User: My target is a bacterial acetyltransferase of the GNAT family. What site does my 63-residue minibinder face?

Target: MPAADSSDALLMEPVTRLHTAALQALASDPAVSATSHLPSPYPPGHAEAWIHAATEARAKGEAFHFAVMLPQEGFVGCCSLMAVSPRERSAQVSYWIGRPYWGRGLATRATRWVLGFAFEALKLERVRTCVLDGNIASLRVLEKLGFLPLLRAPNRNPKFPLDASLVFFERLAVPLSSRRPDAQDS

Starting binder: MKLTKKELKELRKKRFLKWLKEIFKKLRKDPDLFDETSTTLYNDIYFKQAEYDITEEEIEPLR

Predicted structure:
């Protein structure tokens, strides 16, 4: 039986200049950019400038942008912590996966990895995000990862339609063992 | 020395509102200021409103 169809190891690494061409190509798909934090339409040559800024932001501890990698496909998307605040022990998360790679659970797996980085390496207490109301795929990713809704509000970000609504979410850092109030464990 | 939780929250609220006033000035000048950074700034307004119990009456004059 073919084993290759069940075991794509997901690799997460900092975005670097080596990812420029693949990032530019995948992010240029309007289906990808329209529902994410990416500029839409994605400007020609934008990936190179963005990766440079991402490298600087990582050095300052302000943002941590990760390339989502598969062993055979290479670069398939990004997942990022942004607005990192050590004082408030919080950050925001966003992700995007290239359209050829949708439907494989990659967003959930990548975001789960980034939550681990946020809570264990950076010692954050909370990770937050928002999605367009009606973005069912992203809402399911957040539900699977234990994000809880904070509020729904009219969109004021010109990136998205100004008559749209956004749903804002938060994931608290709670170790799995401490989140299970089982009488046998106490 | 060490501030109470309530005093610290009020200090952070005051600083946030001052910063927000400057952010709204920038957004009025360039409403197309969108990239990954702008999106996190827009989102932060909502997160901070919830966190600091900031009323719409406190924000509206800054817009």
């Amino acid at each position: 039986m073919p084993a290759a169809d069940s075991s794509d190891a997901l690799l997460m690494e900092p975005v670097t200049r080596l990812h420029t061409a693949a990032l530019q190509a995948l992010a240029s798909d309007p289906a990808v950019s329209a529902t994410s934090h990416l500029p839409s339409p994605y400007p020609p040559g934008h990936a190179e400038a963005w990766i440079h800024a991402a490298t600087e932001a990582r050095a300052k501890g302000e943002a941590f942008h990760f390339a989502v990698m598969l062993p055979q496909e290479g670069f398939v998307g990004c997942c990022s912590l942004m607005a990192v605040s050590p004082r408030e022990r919080s950050a925001q998360v966003s992700y995007w996966i290239g359209r050829p790679y949708w439907g494989r659970g990659l967003a959930t797996r990548a975001t789960r990895w980034v939550l681990g980085f946020a809570f264990e390496a950076l010692k954050l207490e909370r990770v937050r995000t928002c999605v367009l109301d009606g973005n069912i795929a992203s809402l399911r990713v957040l539900e699977k990862l234990g994000f809880l809704p904070l509020l729904r509000a009219p969109n004021r970000n010109p990136k998205f339609p100004l008559d749209a609504s956004l749903v804002f979410f938060e994931r608290l850092a709670v170790p799995l063992s401490s989140r299970r109030p089982d009488a046998q464990d106490s | 020395m060490k501030l109470t939780k309530k005093e610290l929250k009020e200090l952070r609220k005051k600083r946030f509102l001052k910063w927000l006033k400057e952010i709204f000035k920038k957004l009025r000048k360039d409403p197309d200021l969108f990239d990954e950074t702008s999106t996190t700034l827009y989102n932060d307004i909502y997160f901070k409103q919830a966190e600091y119990d900031i009323t719409e009456e406190e924000i509206e004059p800054l817009r």

Expert: It faces a patch of strands and loops mixing hydrophobic and charged side chains, mainly using its second helix. All structures and binding outcomes here are predicted from models of the complex, not measured.

User: True or false: Tyr46Gly, in that helix, weakens binding.

Expert: False, predicted binding becomes far stronger, making this the current lead. The tyrosine lies against target Leu151, Ala153, Arg156 and Phe168 and hydrogen-bonds to the Pro154 backbone. Glycine gives up nearly all that, but binder Phe24 and Gln49 now reach target Arg156, and binder Ala50 meets target Leu150. Removing the ring may let the binder settle better.

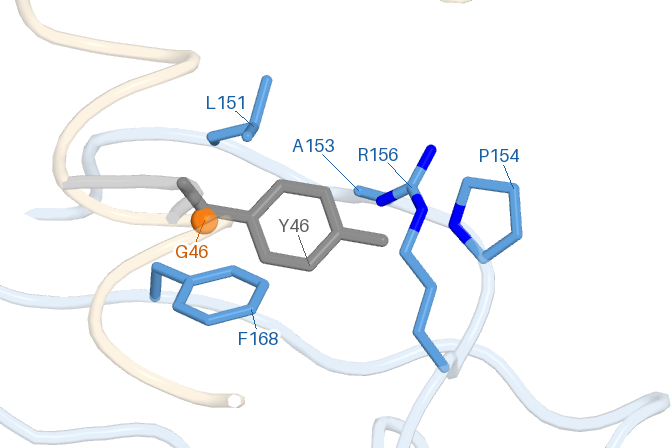
Tyr46Gly near target Leu151, Arg156 and Phe168, with the old side chain gray, the new residue orange and target residues blue. Dashes in these pictures mark polar contacts in a single prediction; only those that persist from model to model count as bonds in the text.

User: Do Phe47Ile, Ala50Ser and Arg63Phe weaken or strengthen binding?

Expert: They weaken it greatly in the prediction, leaving no reliable bound arrangement. In the lead, binder Phe47 rests on target Gln92, Arg128, Thr129 and Phe168, and binder Ala50 on two target leucines. Disrupting that packing is a plausible cause.

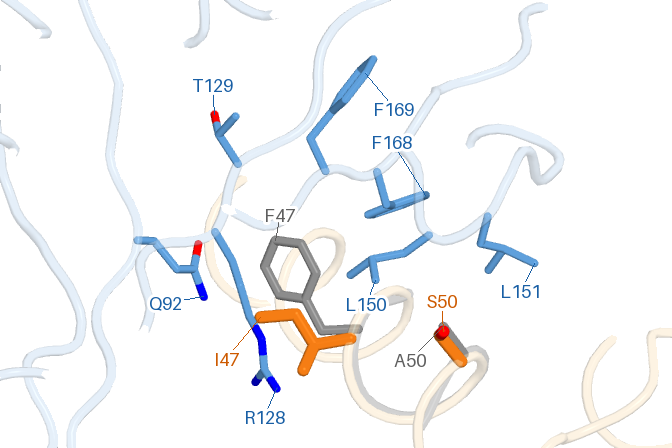
Phe47Ile and Ala50Ser overlaid on the lead's pose, near target Arg128, Leu150 and Phe168.

User: Does Asp44Arg leave binding better or worse than the current lead's?

Expert: Neither; predicted binding looks about equal, so the lead stays. On helix 2, the aspartate only grazes target Gln92, while arginine forms a salt bridge with target Glu88. Binder Phe24 leaves target Arg156, perhaps offsetting that gain.

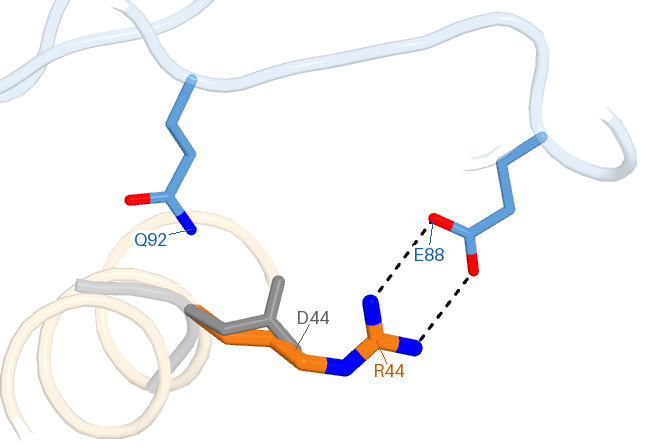
Asp44Arg with target Glu88 and Gln92.

User: Is a variant with Arg15Glu, Gly46Glu and Arg63Tyr likely to gain or lose affinity?

Expert: It is expected to lose affinity. Binder Glu46 pairs with target Arg156, and Tyr63 replaces a like-charge clash with a hydrogen bond to that arginine; position 15 stays out of contact. However, binder Phe47 slips off target Gln92 and Thr129, suggesting that favorable charges cannot make up for altered packing.

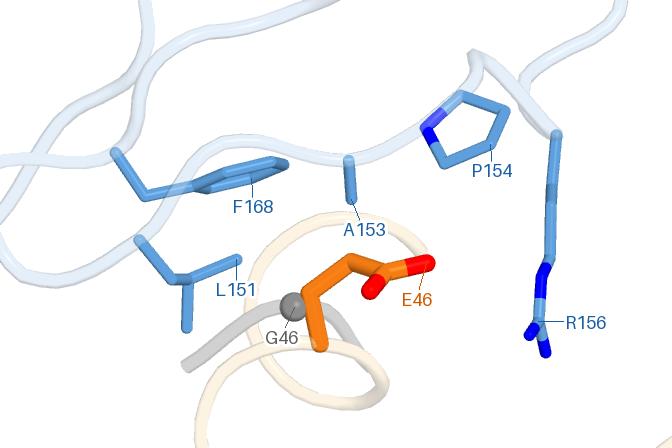
Gly46Glu near target Arg156 and Phe168.

User: How does a variant with Tyr42Leu, Asn43His and Ala50Thr stack up against the current lead?

Expert: Far behind on predicted binding, with no dependable placement. In the lead, binder Tyr42 covers the target loop at Arg156, Asn157 and Pro158, while binder Asn43 hydrogen-bonds to target Gln92. All three edits alter helix 2's contact face, so none can be singled out.

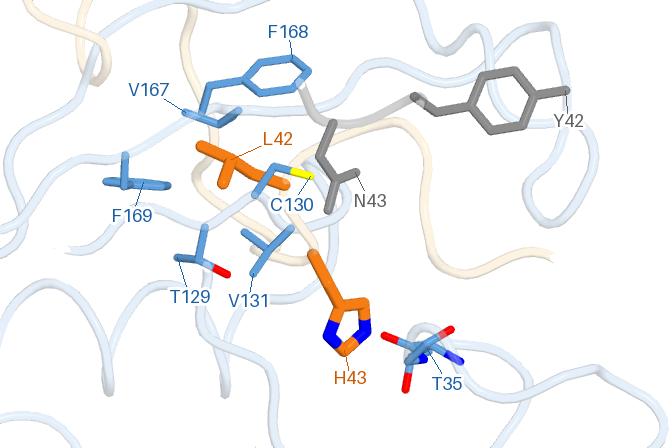
Tyr42Leu and Asn43His superimposed on the lead's pose, near target Cys130 and Phe168.

User: Is a variant with Ile45Phe, Gln49Asn and Ile59Thr worth synthesizing for tighter binding?

Expert: No, it is predicted to bind far worse, and its position is uncertain. All three original residues meet target Arg156: binder Ile45 lightly, Gln49 through a hydrogen bond, and Ile59 by packing from helix 3. The shorter asparagine and threonine may fail to reach it.

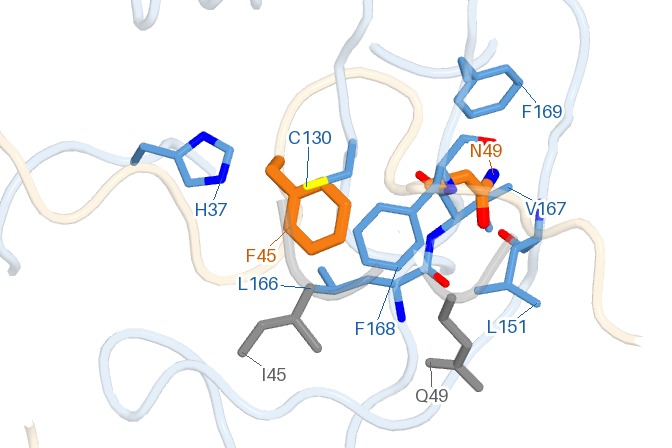
Gln49Asn and Ile45Phe overlaid on the lead's pose, near target Leu151 and Phe168.

User: True or false: Phe24Ile, Phe47Tyr and Ala50Ser make a weaker binder.

Expert: True, it is modelled as much weaker, with no convincing fit. Helix 1 loses the ring that leans on target Arg156, while binder positions 47 and 50 gain hydroxyls. Burying those without hydrogen-bond partners could be costly.

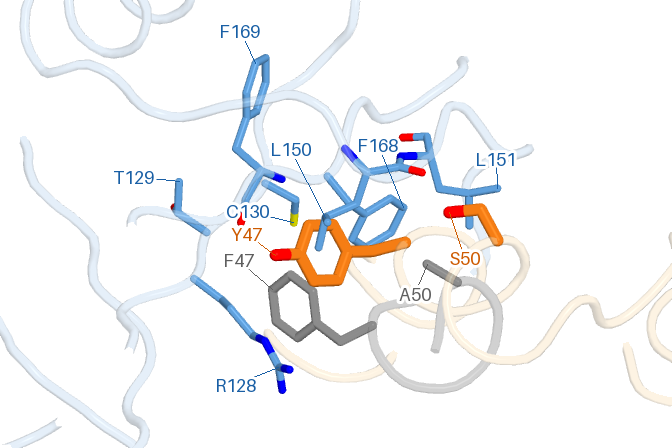
Phe47Tyr and Ala50Ser placed on the lead's pose, near target Arg128, Leu150 and Leu151.

User: Do Arg28Lys, Gly46Tyr and Ala50Ile weaken or strengthen binding?

Expert: They sharply weaken predicted binding. Binder position 28 has no lasting contact either way, and Ile50 touches the same target leucines as alanine. Tyrosine regains its hold around target Leu151 and Phe168, but binder Phe24 and Gln49 release target Arg156. This resembles the first step in reverse, suggesting that bulk at 46 interferes.

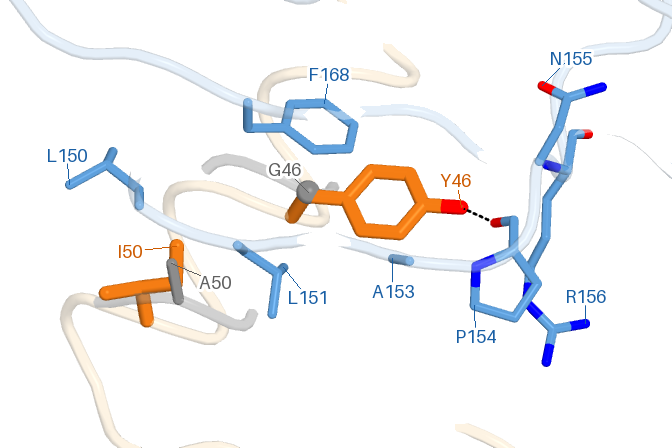
Gly46Tyr and Ala50Ile near target Leu150, Leu151 and Arg156.

User: Tell me whether Thr39Leu, Tyr42Asn and Ala50Trp leave binding better or worse.

Expert: Far worse, as computed, and no clear binding mode emerges. Binder Thr39 normally touches target His37, and binder Tyr42 supplies a broad surface that asparagine lacks. Tryptophan may also be too large for alanine's place against target Leu150 and Leu151.

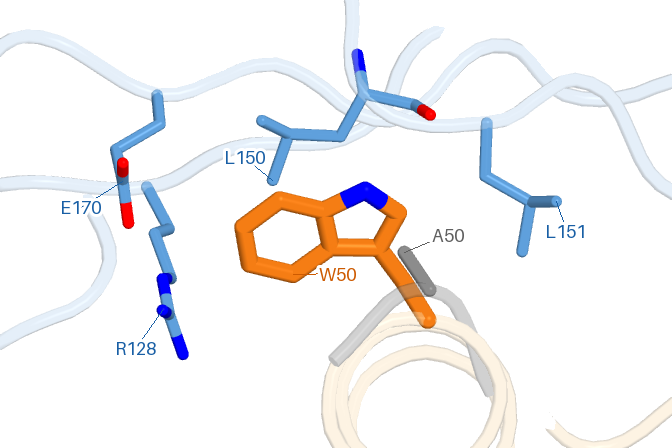
Ala50Trp near target Arg128, Leu150 and Leu151.

User: Assess whether Leu20Ala, Asp35Thr and Glu56Asp are likely to gain or lose affinity.

Expert: A gain is predicted, and all three enter the current lead. Unlike the aspartate, binder Thr35 nestles against target Leu38, Pro39 and Lys159, and neighboring binder Phe34 picks up target His46, Ala49 and Trp50. Binder Asp56 keeps the salt bridge to target Arg156, and position 20 remains off the interface. The wider footprint may explain the gain, though no edit is isolated.

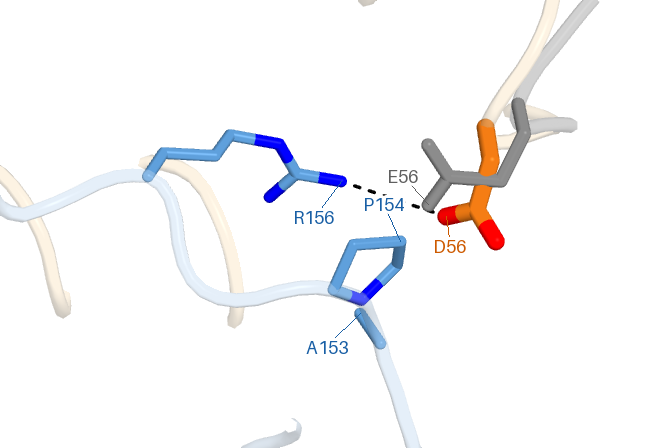
Glu56Asp with target Ala153, Pro154 and Arg156.

User: How does a variant with Thr35Lys, Ile45Trp and Gly46Ser compare with the current lead?

Expert: It falls far behind in predicted binding, without a trustworthy pose. Lysine would put positive charge where threonine meets target Lys159. The other edits enlarge residues that only skim target Arg156, possibly crowding that area.

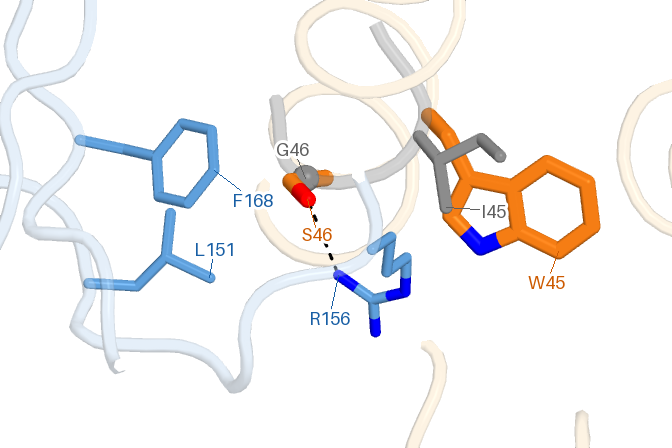
Gly46Ser and Ile45Trp near target Leu151, Arg156 and Phe168.

User: For tighter binding, is it worth making a variant with Phe34Met, Tyr42Gln and Phe47Ser?

Expert: No, expected binding is far worse, and the binder cannot be placed reliably. It loses the rings lying against target Trp50, Pro158 and Phe168, respectively. Flexible or polar replacements probably cannot supply the same broad packing.

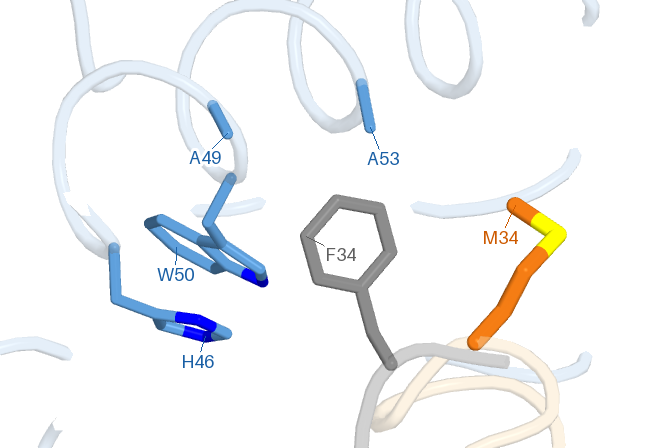
Phe34Met overlaid on the lead's pose, near target His46, Ala49, Trp50 and Ala53.

User: True or false: Phe34Leu, Thr35Tyr and Gly46Glu weaken binding.

Expert: True, the predicted loss is large. Binder Leu34 only brushes the target helix that phenylalanine covers, and binder Tyr35 keeps target Pro39 but loses Leu38 and Lys159. Binder Glu46 reaches target Phe168, while binder Glu36 loses its hydrogen bond to target His46. The start of helix 2 appears to loosen.

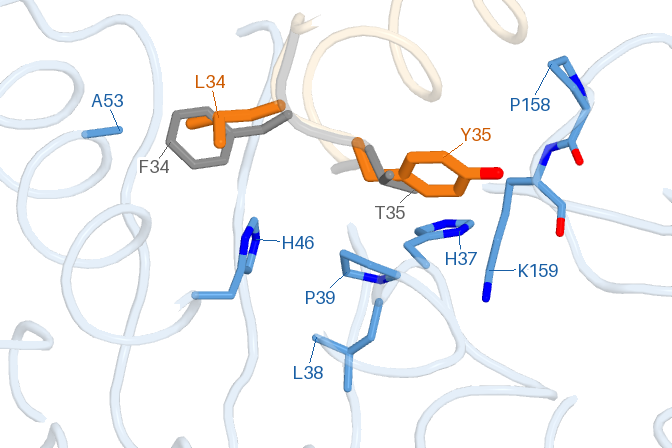
Thr35Tyr and Phe34Leu near target Pro39, His46 and Ala53.

User: Does Asp44Arg weaken or strengthen binding on this lead?

Expert: It weakens predicted binding. Here the aspartate hydrogen-bonds to target Gln92, so arginine's salt bridge with target Glu88 comes at a price. Binder Glu36 and Thr39 also lose packing on target Leu38 and His37, respectively, which may help explain why a previously neutral edit now hurts.

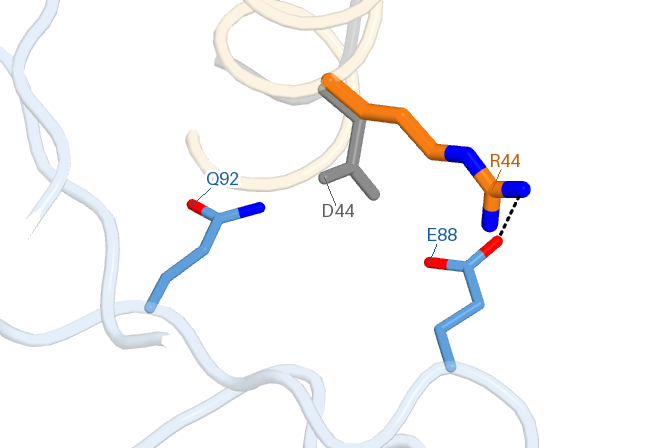
Asp44Arg beside target Glu88 and Gln92.

User: Does Gly46Arg leave binding better or worse?

Expert: Worse, the models predict. Arginine packs against target Leu151, Ala153 and Phe168, where glycine makes little contact, but brings positive charge near target Arg156. Binder Phe24 loses that residue, and binder Phe34 shifts from target His46 and Ala49 toward the Arg156 loop. Both bulk and repulsion may contribute.

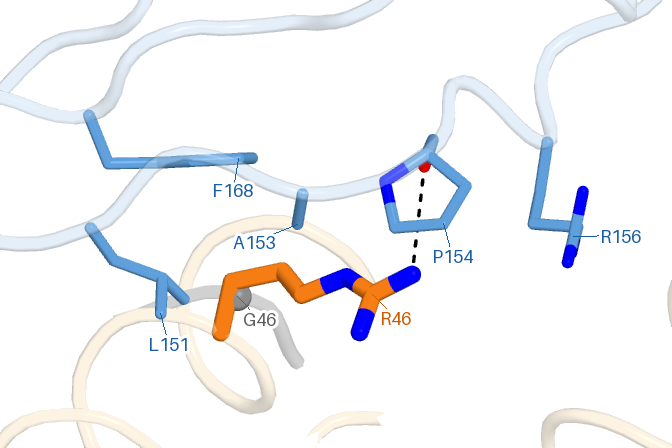
Gly46Arg near target Leu151, Arg156 and Phe168.

User: Is affinity likely to rise or fall with Trp19Glu, Asp44Arg and Asp56Glu?

Expert: It is predicted to rise, and this becomes the current lead. Binder Arg44 again trades target Gln92 for Glu88, binder Glu56 keeps target Pro154 and Arg156, and position 19 on helix 1 has no stable contact before or after. The contacts do not explain the gain, especially since Asp44Arg alone hurts.

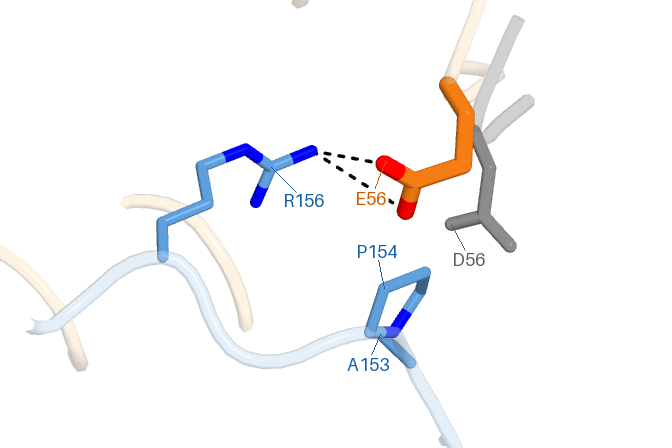
Asp56Glu with target Ala153, Pro154 and Arg156.

User: How does a variant with Arg15Glu, Gly46Glu and Glu51Lys stack up?

Expert: Behind the current lead on computed binding. Binder Glu15 gains a salt bridge to target Arg87, and binder Glu46 hydrogen-bonds to the target backbone at Arg156 and Asn157. But Lys51 turns a salt bridge with target Arg128 into repulsion, and binder Asn43 loses its hydrogen bond to target Gln92. Such losses apparently dominate.

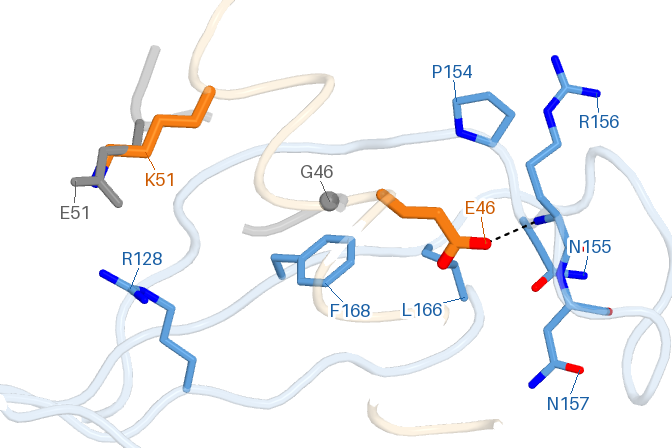
Gly46Glu and Glu51Lys near target Arg128, Arg156 and Asn157.

User: Is a variant with Asn43Glu, Arg44Leu and Lys48Asn worth synthesizing for tighter binding?

Expert: No, it is predicted to bind far worse. Binder Glu43 keeps the hydrogen bond to target Gln92 and adds one to His37, but neutral residues at 44 and 48 abolish both salt bridges to target Glu88. Losing that pairing is a likely contributor.

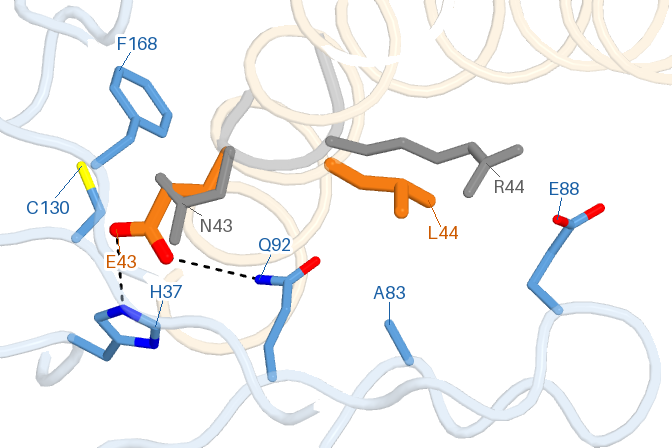
Asn43Glu and Arg44Leu near target His37, Glu88 and Gln92.

User: Which design is best overall?

Expert: The one carrying Trp19Glu, Leu20Ala, Asp35Thr, Asp44Arg and Tyr46Gly, with position 56 back at glutamate. Its interface is confidently modelled, and its predicted binding far exceeds the starting design's.

Its sequence: MKLTKKELKELRKKRFLKEAKEIFKKLRKDPDLFTETSTTLYNRIGFKQAEYDITEEEIEPLR

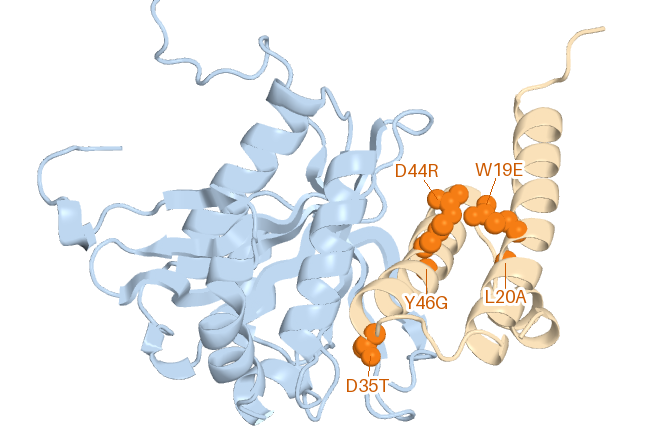
The whole complex, with the target pale blue, the binder pale orange and side chains differing from the start as orange spheres.

User: What does this target want from a binder?

Expert: The predictions favor aromatic rings at binder positions 24, 34, 42 and 47, compact Thr35 and Ala50, and hydrogen bonds from Asn43 and Gln49. They also favor complementary charges: acids at 51 and 56 facing target Arg128 and Arg156, and bases at 44 and 48 facing target Glu88, although arginine's value at 44 depends on context. Most of these preferences rest on combined edits.

The clearest preference is glycine at binder position 46, where larger residues add local contacts yet accompany weaker predicted binding. The models argue against filling that space, stripping the aromatic rings or breaking the charge pairs.